# Designing a nanobody against a response regulator receiver domain

Our target was a response regulator receiver domain protein from Acetobacteraceae.

Target sequence: MVAHLPDDDTQPTILVVEDETVVRMVTVAMLEDMGFRAEEAANANAAIACLNPARGRPRAVLLDINVPGAQGRDMVSEIRAVWPDLPVVIASGADPEELRLRFRGRQQIDILPKPYANAELRDALGRLGL

Starting nanobody, numbered sequentially along the chain rather than by an antibody scheme: EVQLVESGGGLVQPGGSLRLSCAASGRTSSLIVMAWFRQAPGQEREFVAGILVLVGKTLYADSVRGRFTNSRDNSKNTLYLQMNSLRAEDTAVYYCAATDLVDGSPHRSESLYDYWGQGTLVTVSS

Predicted starting complex, target first:
């Protein structure tokens, strides 16, 4: 009988914020194959709703900064208003140099340029301690 | 670094069936989506069916839903397309495609797929 094993330490949860349904499903599948649980959000407001403290703290967020509702918002600051030190991987097709400048000085942020393979996602999470 | 080879095309009567195979070789363990596309003469290449490799979920174009079944044999790295109730408009060269990358493109978009086979011809004719 195995009780309480997978909830918090052996299968950390990643919040995946991605609006394209098939892309999100593939991303979730990749994370689950790596041993993570995944929560899903298709837009900025859903992402913030998933961070509600009553739902528990995810181990990290994999964030597409271009999801609906994110324009003109500092999503990392909004995430960290709820969970101040929560690691974030930024997945984007935008220029990596622009992203590095945009997030300069913020701790526990990693940039994951699209397109990416399984190994690059694993490496980004690994750099954040996962 | 992934090679895809289709087989199973041929001539078939309307209402008939064919099963296409796509054998994948090389670094196949990194694949995340595999798909079938087809191109009829004078037409653009179009999505037919896909599979999300890690979870086994299948996706279909509306024109083939209910008639075609996409499946994968993990032990042989082979993608199958069972085509039933074939119609003249199914006549095309069928291509196997695959990707190991997340790029944000829809699954029906050719640009998602980096690896392509040479194609196999299916002719549906009386």
């Amino acid at each position: 009988m195995v009780a309480h094993l997978p909830d918090d330490d052996t299968q950390p949860t990643i919040l995946v914020v991605e609006d394209e349904t098939v892309v999100r499903m593939v991303t979730v599948a990749m994370l689950e194959d790596m041993g993570f649980r995944a929560e899903e959000a298709a837009n900025a407001n859903a992402a913030i709703a998933c961070l509600n403290p009553a739902r528990g703290r995810p181990r990290a967020v994999l964030l597409d900064i271009n999801v609906p509702g994110a324009q003109g918002r500092d999503m990392v600051s909004e995430i960290r208003a709820v969970w101040p030190d929560l690691p974030v991987v930024i997945a984007s097709g935008a220029d990596p140099e622009e992203l590095r400048l945009r997030f300069r000085g913020r701790q526990q942020i990693d940039i994951l340029p699209k397109p990416y393979a399984n190994a690059e996602l694993r490496d980004a999470l690994g750099r954040l301690g996962l | 670094e992934v090679q895809l080879v289709e087989s199973g095309g041929g001539l078939v009567q309307p209402g008939g069936s064919l099963r296409l195979s796509c054998a994948a070789s090389g670094r196949t363990s990194s694949l995340i989506v595999m798909a079938w596309f087809r191109q009829a003469p004078g037409q653009e290449r179009e999505f037919v069916a896909g599979i999300l490799v890690l979870v086994g979920k299948t996706l279909y174009a509306d024109s083939v839903r209910g008639r075609f079944t996409n499946s994968r044999d993990n032990s042989k790295n082979t993608l199958y397309l069972q085509m039933n109730s074939l119609r003249a408009e199914d006549t095309a060269v069928y291509y196997c495609a695959a990707t190991d990358l997340v790029d944000g493109s829809p699954h029906r978009s050719e640009s998602l797929y980096d690896y392509w086979g040479q194609g196999t011809l299916v002719t549906v004719s009386s």

Every structure and outcome here was computed rather than measured, with binding judged from the predicted interfaces.

## Valine 102 to lysine, aspartate 103 to serine, glycine 104 to phenylalanine, histidine 107 to leucine

We began in the binder's CDR3 loop, with the starting nanobody as our reference. Val102 rested on the target's Met30 and Tyr116 and made a backbone hydrogen bond with that tyrosine. Asp103 touched the target's Pro115, Gly104 grazed Val23 and Lys114, and His107 met Val22.

These mutations yielded a binder predicted to grip far less firmly than the reference. It had no reliable pose. Putting lysine's charge against a greasy surface may have been costly, but we could not separate the four changes.

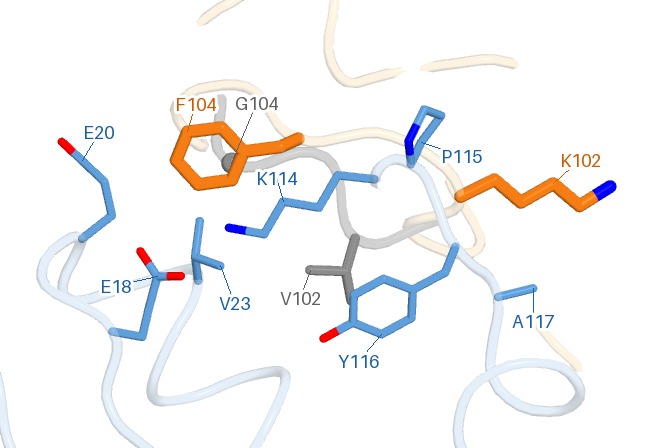
Valine 102 to lysine and glycine 104 to phenylalanine, laid onto the reference pose near the target's Val23, Lys114 and Tyr116, with old side chains gray, new ones orange and target residues blue. Throughout, dashed lines are the polar contacts of just the one model drawn; the text follows the consensus of the predictions, so the two can differ.

## Proline 106 to arginine

Pro106, also in CDR3, had no steady contact with the target. Here predicted affinity declined from the reference.

The arginine found no partner either, but other contacts shifted. The binder's Val102 gained the target's Val23 and Val26, while Leu52 lost the target's Met25, Val55 lost Ala29, and His107 lost Val22. The binder's Asp103 also came close to the target's Glu20, pairing like charges. Removing a rigid proline may have let the loop settle less favorably.

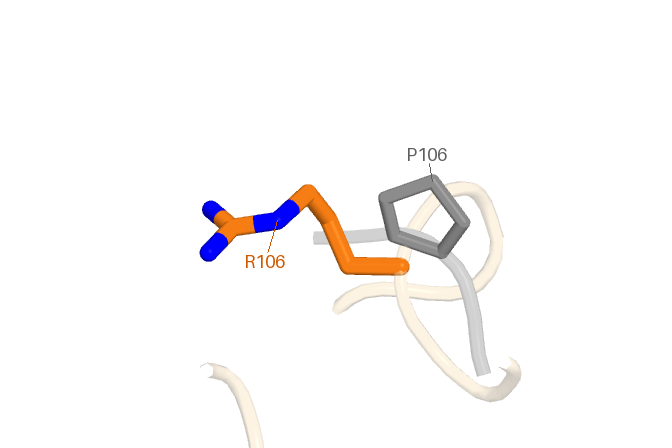
Proline 106 to arginine, with the old binder laid onto the new pose and no target residue close enough to draw.

## Leucine 54 to tyrosine, valine 102 to phenylalanine, glycine 104 to histidine, histidine 107 to methionine

Leu54, in CDR2, lay against the target's helical Ala29 and Met30. In CDR3, Val102 held the target's Met30 and Tyr116, Gly104 brushed Val23 and Lys114, and His107 touched Val22.

Relative to the reference, modelled binding deteriorated sharply, and no dependable pose emerged. Three new rings might have crowded the interface, though none could be singled out.

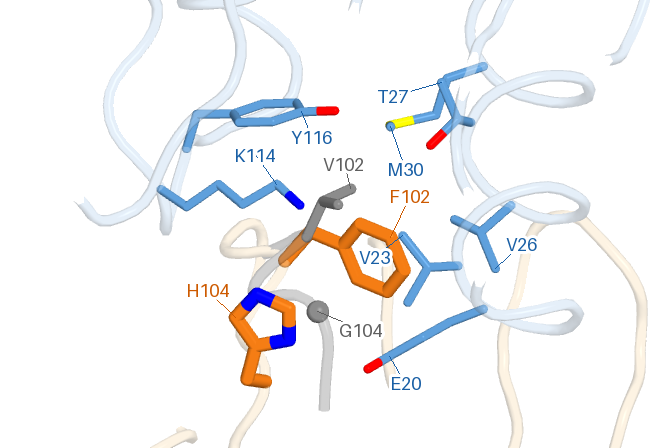
Valine 102 to phenylalanine and glycine 104 to histidine, near the target's Val23, Met30, Lys114 and Tyr116.

## Leucine 54 to isoleucine, lysine 57 to phenylalanine, valine 102 to phenylalanine, histidine 107 to leucine

In CDR2, Leu54 covered the target's Ala29 and Met30, and Lys57 leaned on its Met25. In CDR3, Val102 bridged the target's Met30 and Tyr116, and His107 reached Val22.

The prediction was that this set greatly weakened binding, leaving the placement uncertain. Every new side chain was hydrophobic, so greasiness alone was apparently not enough.

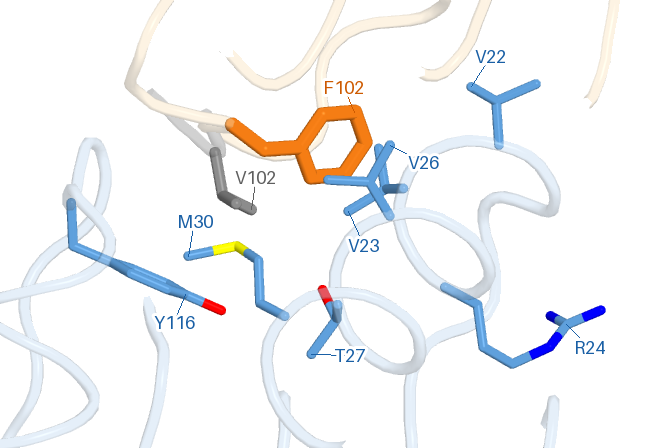
Valine 102 to phenylalanine, laid onto the reference pose beside the target's Val23, Val26, Met30 and Tyr116.

## Lysine 57 to valine

This design changed only the CDR2 lysine that lay against the target's Met25. The binder bearing valine was predicted to stick far worse than the reference.

Without a trustworthy pose, we could only infer why. Lysine has a long hydrocarbon stem beneath its charge, and a short, branched valine may have lacked the reach to meet the target's helix.

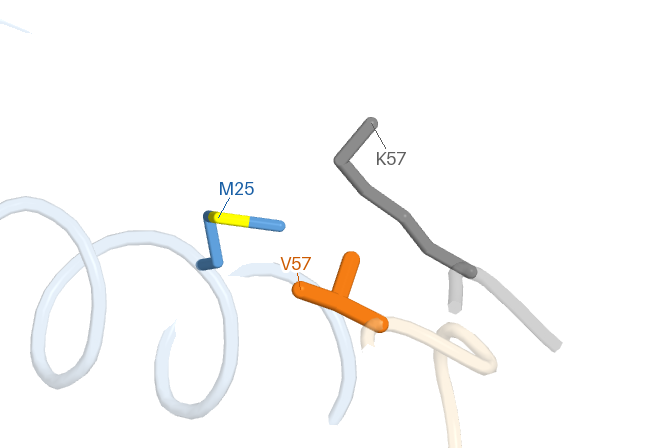
Lysine 57 to valine, beside the target's Met25.

## Valine 102 to phenylalanine, serine 109 to arginine

Both positions were in CDR3. Val102 sat on the target's Met30 and Tyr116, while Ser109 made no lasting contact.

When both mutations were made, predicted binding went down. The pose was uncertain, so contacts offered no explanation, and we could not tell whether either mutation or their pairing was responsible.

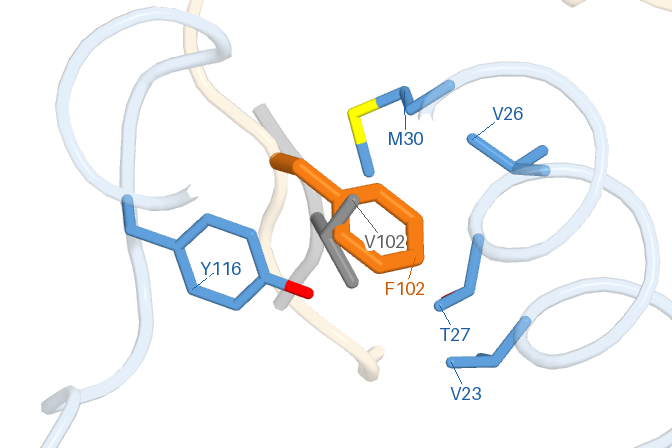
Valine 102 to phenylalanine, among the target's Val23, Val26, Thr27, Met30 and Tyr116.

## Leucine 101 to asparagine, aspartate 103 to asparagine

In CDR3, Leu101 stretched along the target's loop at Pro115, Tyr116 and Ala117, and Asp103 touched that same proline.

The pair produced a binder with a much looser predicted grip than the reference. It found no convincing pose. A polar amide would plausibly replace leucine's packing poorly, although the lost charge at 103 could also have mattered.

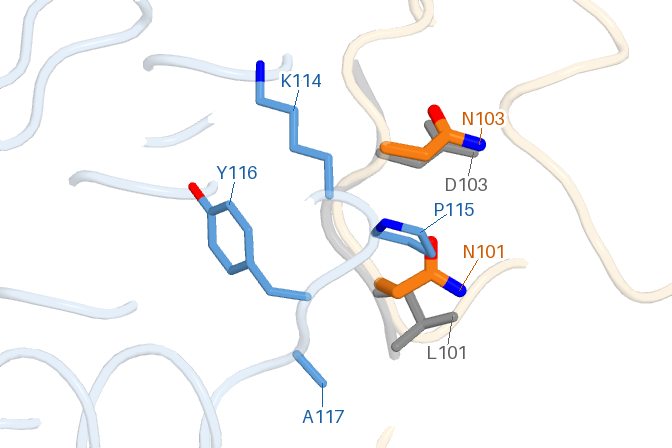
Leucine 101 and aspartate 103, each changed to asparagine, beside the target's Lys114, Pro115, Tyr116 and Ala117.

## Leucine 52 to serine, leucine 101 to methionine

Leu52, in CDR2, nestled against Val22, Met25 and Val26 on the target's helix. Leu101 covered the target's loop from Pro115 to Ala117.

Computed affinity fell far below the reference, and the binder could not be placed reliably. Serine was probably too small to cover the helix, but the more flexible methionine may have contributed.

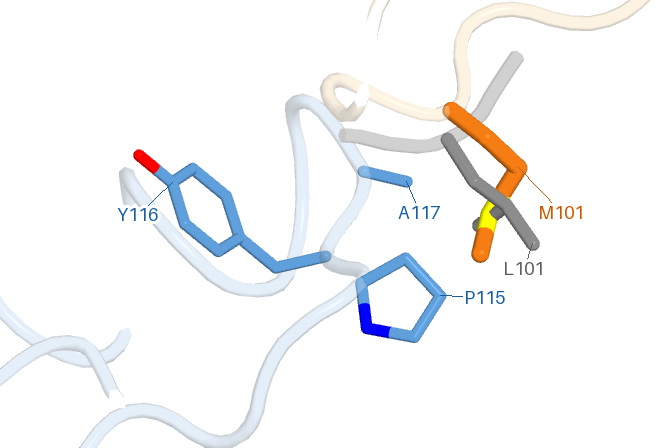
Leucine 101 to methionine, beside the target's Pro115, Tyr116 and Ala117.

## Leucine 52 to tyrosine, lysine 57 to tyrosine, aspartate 100 to isoleucine, valine 102 to phenylalanine

In CDR2, Leu52 touched the target's Val22, Met25 and Val26, and Lys57 touched Met25. In CDR3, Asp100 only skimmed the target's Tyr116, Ala117 and Asn118, while Val102 held Met30 and Tyr116.

Predicted binding improved, and this design became the reference, carrying all four mutations forward.

Tyr52 now lay on the target's Val22 and Val26, Tyr57 on Val22, and Ile100 on Ala117. Phe102 kept the valine's packing and backbone hydrogen bond and also reached the target's Val23 and Val26. The binder's Val55 moved from the target's Ala29 to Met25 and Val26, while Ile32 lost the target's Val26 and His107 lost Val22.

Broad rings probably suited the small valines of this helix, and isoleucine offered the alanine a nonpolar partner. But Phe102 had already appeared in three poorer designs, so the credit belonged to the combination.

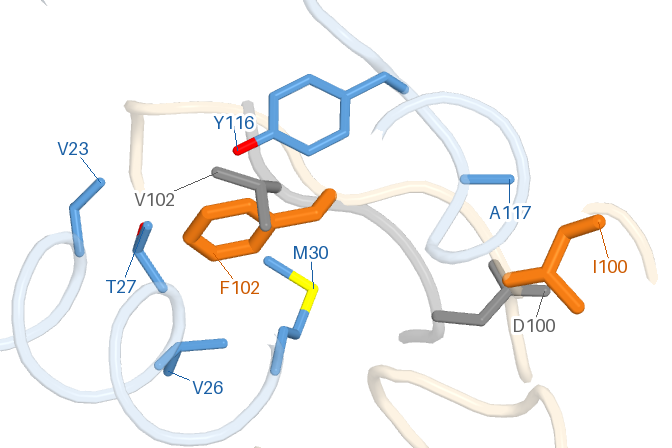
Valine 102 to phenylalanine and aspartate 100 to isoleucine, with the target's Val23, Val26, Met30, Tyr116 and Ala117.

## Threonine 58 to proline, proline 106 to arginine

Neither Thr58 in CDR2 nor Pro106 in CDR3 touched the target consistently. The modelling suggested that these mutations strengthened binding, and both entered the reference.

The new residues made no steady contact either, so packing did not explain the gain. Proline may have stiffened CDR2. Notice that Arg106 alone had lowered predicted binding in the starting nanobody: either its effect depended on its surroundings, or Pro58 outweighed it.

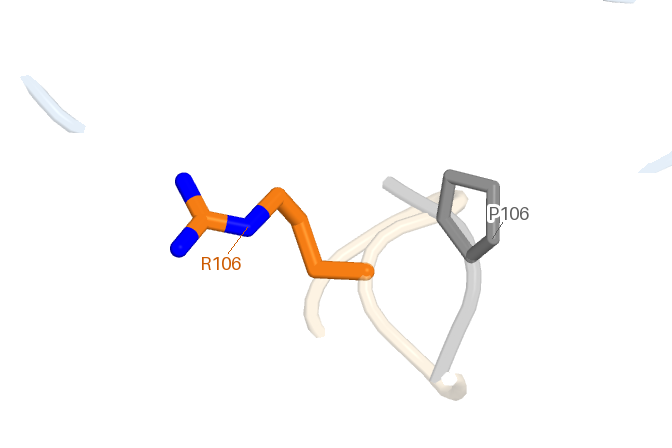
Proline 106 to arginine, with no target residue near enough to be shown.

## Isoleucine 100 to leucine, phenylalanine 102 to proline, aspartate 103 to serine, leucine 112 to alanine

In the reference's CDR3, Ile100 met the target's Ala117, and both Asp103 and Leu112 touched its Pro115. Phe102 spanned the target's Val23, Val26, Met30 and Tyr116.

The binder with these mutations was expected to stick far worse, and it had no settled pose. Proline was a natural suspect, since it lacks both the ring's reach and a backbone hydrogen to donate, but three other changes came with it.

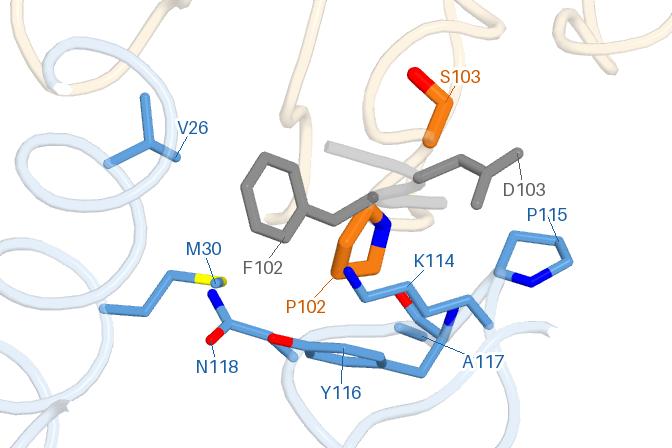
Phenylalanine 102 to proline and aspartate 103 to serine, laid onto the reference pose near the target's Val26, Met30, Pro115 and Tyr116.

## Phenylalanine 102 to tyrosine, serine 105 to phenylalanine

Phe102 lay between the target's helix and Tyr116, and nearby Ser105 hydrogen-bonded to the target's Glu20.

With these two mutations, computed binding dropped steeply, and no clear pose remained. The tyrosine's hydroxyl may have fitted poorly among nonpolar neighbors, and phenylalanine at 105 could not offer the serine's hydrogen bond. Either could have been responsible.

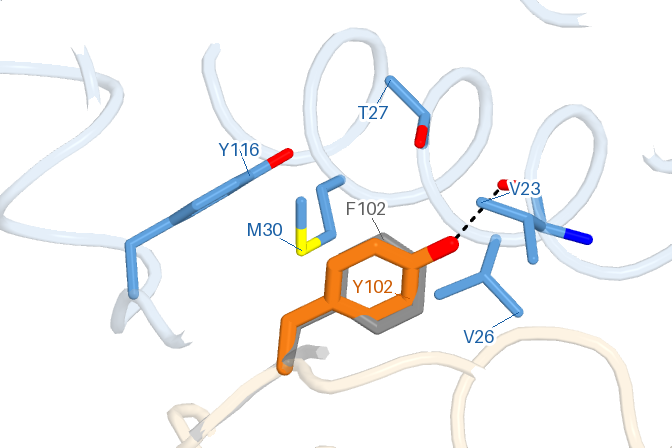
Phenylalanine 102 to tyrosine, among the target's Val23, Val26, Thr27, Met30 and Tyr116.

## Leucine 112 to phenylalanine

Leu112, toward the end of CDR3, rested on the target's Pro115. This mutation gave a binder predicted to grip about as firmly as the reference, so the leucine stayed.

The ring touched the same proline and nothing new. Apparently either hydrophobic side chain could serve here.

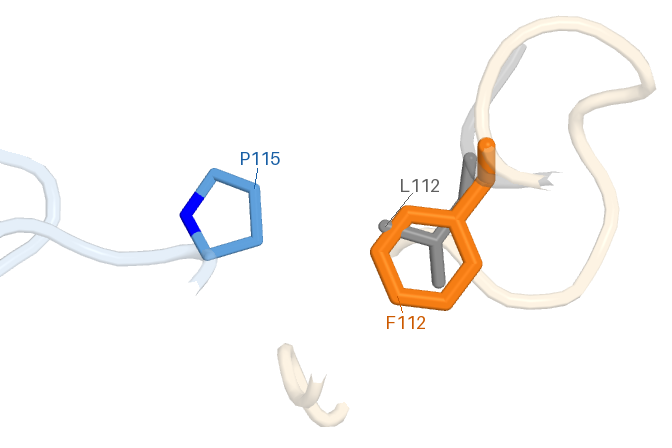
Leucine 112 to phenylalanine, beside the target's Pro115.

## Tyrosine 52 to tryptophan, leucine 54 to phenylalanine, aspartate 103 to glycine, glycine 104 to leucine

In CDR2, Tyr52 covered the target's Val22 and Val26, and Leu54 its Ala29 and Met30. In CDR3, Asp103 touched the target's Pro115, and Gly104 grazed Val23.

Predicted affinity showed a large decline from the reference.

Yet Trp52 and Phe54 kept the same partners. Gly103 traded proline packing for a backbone hydrogen bond to the target's Lys114, Leu104 met Lys114 and Pro115, and Phe102 gained the target's Thr27. These contacts did not explain the loss. Bulkier rings or the relocated glycine may have strained the fit.

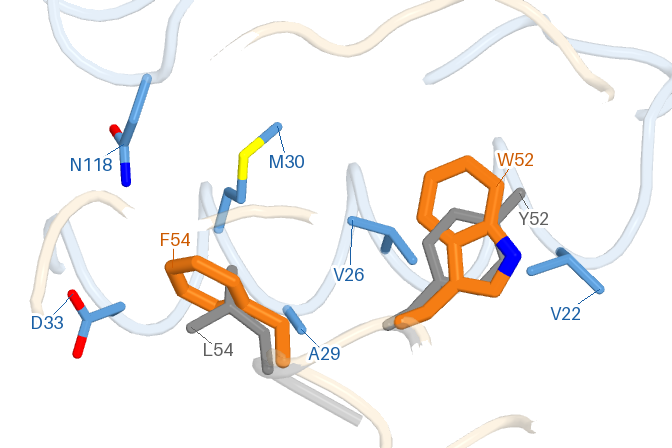
Leucine 54 to phenylalanine and tyrosine 52 to tryptophan, against the target's Val22, Val26, Ala29 and Met30.

## Serine 109 to arginine

Ser109, in CDR3, had no regular partner on the target. Modelled binding improved with this single mutation, and the design became the reference.

The arginine formed no steady contact, so the reason was unclear. It might have affected the loop's shape or the binder's overall charge. It had earlier accompanied a decline when paired with Phe102 in the starting nanobody, so its benefit may have depended on context.

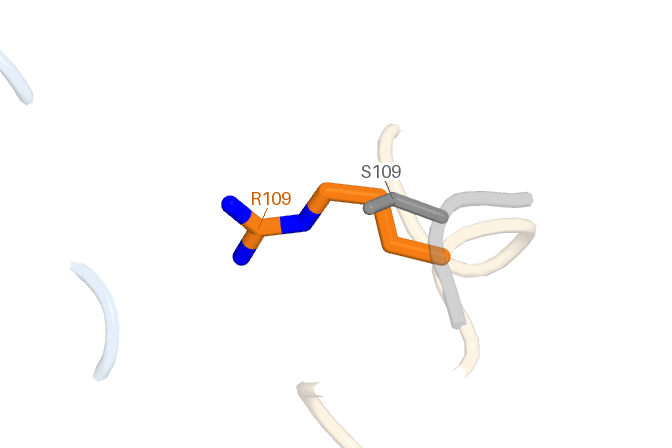
Serine 109 to arginine, with no target residue within drawing range.

## Tyrosine 57 to arginine, phenylalanine 102 to asparagine, aspartate 103 to glutamate, serine 105 to tyrosine

Tyr57, in CDR2, sat on the target's Val22. In CDR3, Phe102 linked the target's helix to Tyr116, Asp103 met Pro115, and Ser105 hydrogen-bonded to Glu20.

The calculations indicated that these mutations weakened binding severely, with no credible pose. Replacing the rings at 57 and 102 with polar side chains probably sacrificed hydrophobic packing, though neither change was tested alone.

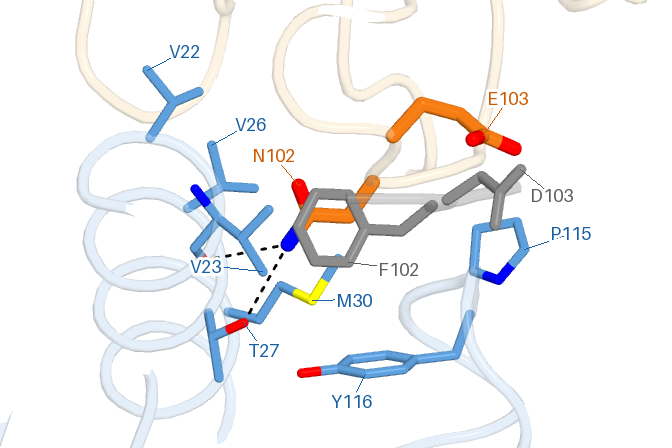
Phenylalanine 102 to asparagine and aspartate 103 to glutamate, near the target's Val23, Val26, Met30, Pro115 and Tyr116.

## Isoleucine 32 to valine, tyrosine 52 to histidine, leucine 54 to isoleucine, glycine 104 to serine

Ile32, in CDR1, touched the target's Met30. In CDR2, Tyr52 covered the target's Val22 and Val26, and Leu54 its Ala29 and Met30. Gly104, in CDR3, brushed the target's Val23 and Lys114.

The binder carrying these mutations was predicted to hold on far worse than the reference, and its position was unresolved. Small losses of reach and hydrophobic surface may have added up along the helix.

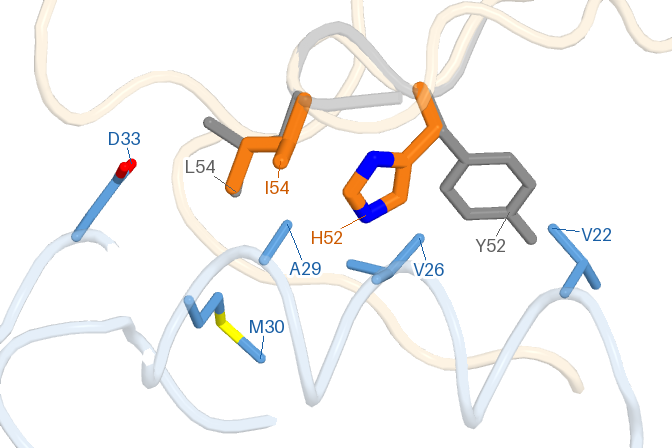
Leucine 54 to isoleucine and tyrosine 52 to histidine, laid onto the reference pose beside the target's Val22, Val26, Ala29 and Met30.

## The resulting nanobody and what the target wanted

The best design overall was the reference formed by serine 109 to arginine, which also carried Tyr52, Tyr57, Pro58, Ile100, Phe102 and Arg106. It was predicted to bind far better than the starting nanobody, with a confidently modelled interface.

Final sequence: EVQLVESGGGLVQPGGSLRLSCAASGRTSSLIVMAWFRQAPGQEREFVAGIYVLVGYPLYADSVRGRFTNSRDNSKNTLYLQMNSLRAEDTAVYYCAATILFDGSRHRRESLYDYWGQGTLVTVSS

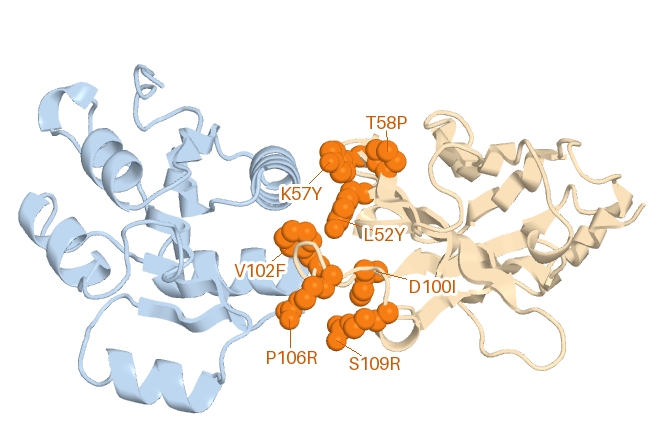
The whole final complex, with the target pale blue, the binder pale orange and the side chains that differ from the start as orange spheres.

So what did the predictions favor? On the target's helix, they favored broad hydrophobic cover: the binder's Tyr52 and Tyr57 around Val22, its Val55 on Met25 and Val26, and its Leu54 and Ile32 around Met30. On the target's loop from Pro115 to Ala117, they favored nonpolar side chains at binder positions 100, 101 and 112, with Asp103 alongside. The binder's Phe102 joined the two surfaces and kept the backbone hydrogen bond to the target's Tyr116, while Ser105 supplied a small polar partner for the target's Glu20.

The predictions disfavored valine at binder position 57. They also went against designs that put polar side chains or proline at 102, shrank 52, or replaced Leu54, Leu101, Asp103, Gly104 or Ser105, although those mutations always came in groups. Positions 58, 106 and 109 contributed without steady contact, so the predictions favored judging such mutations in the binder that would actually carry them.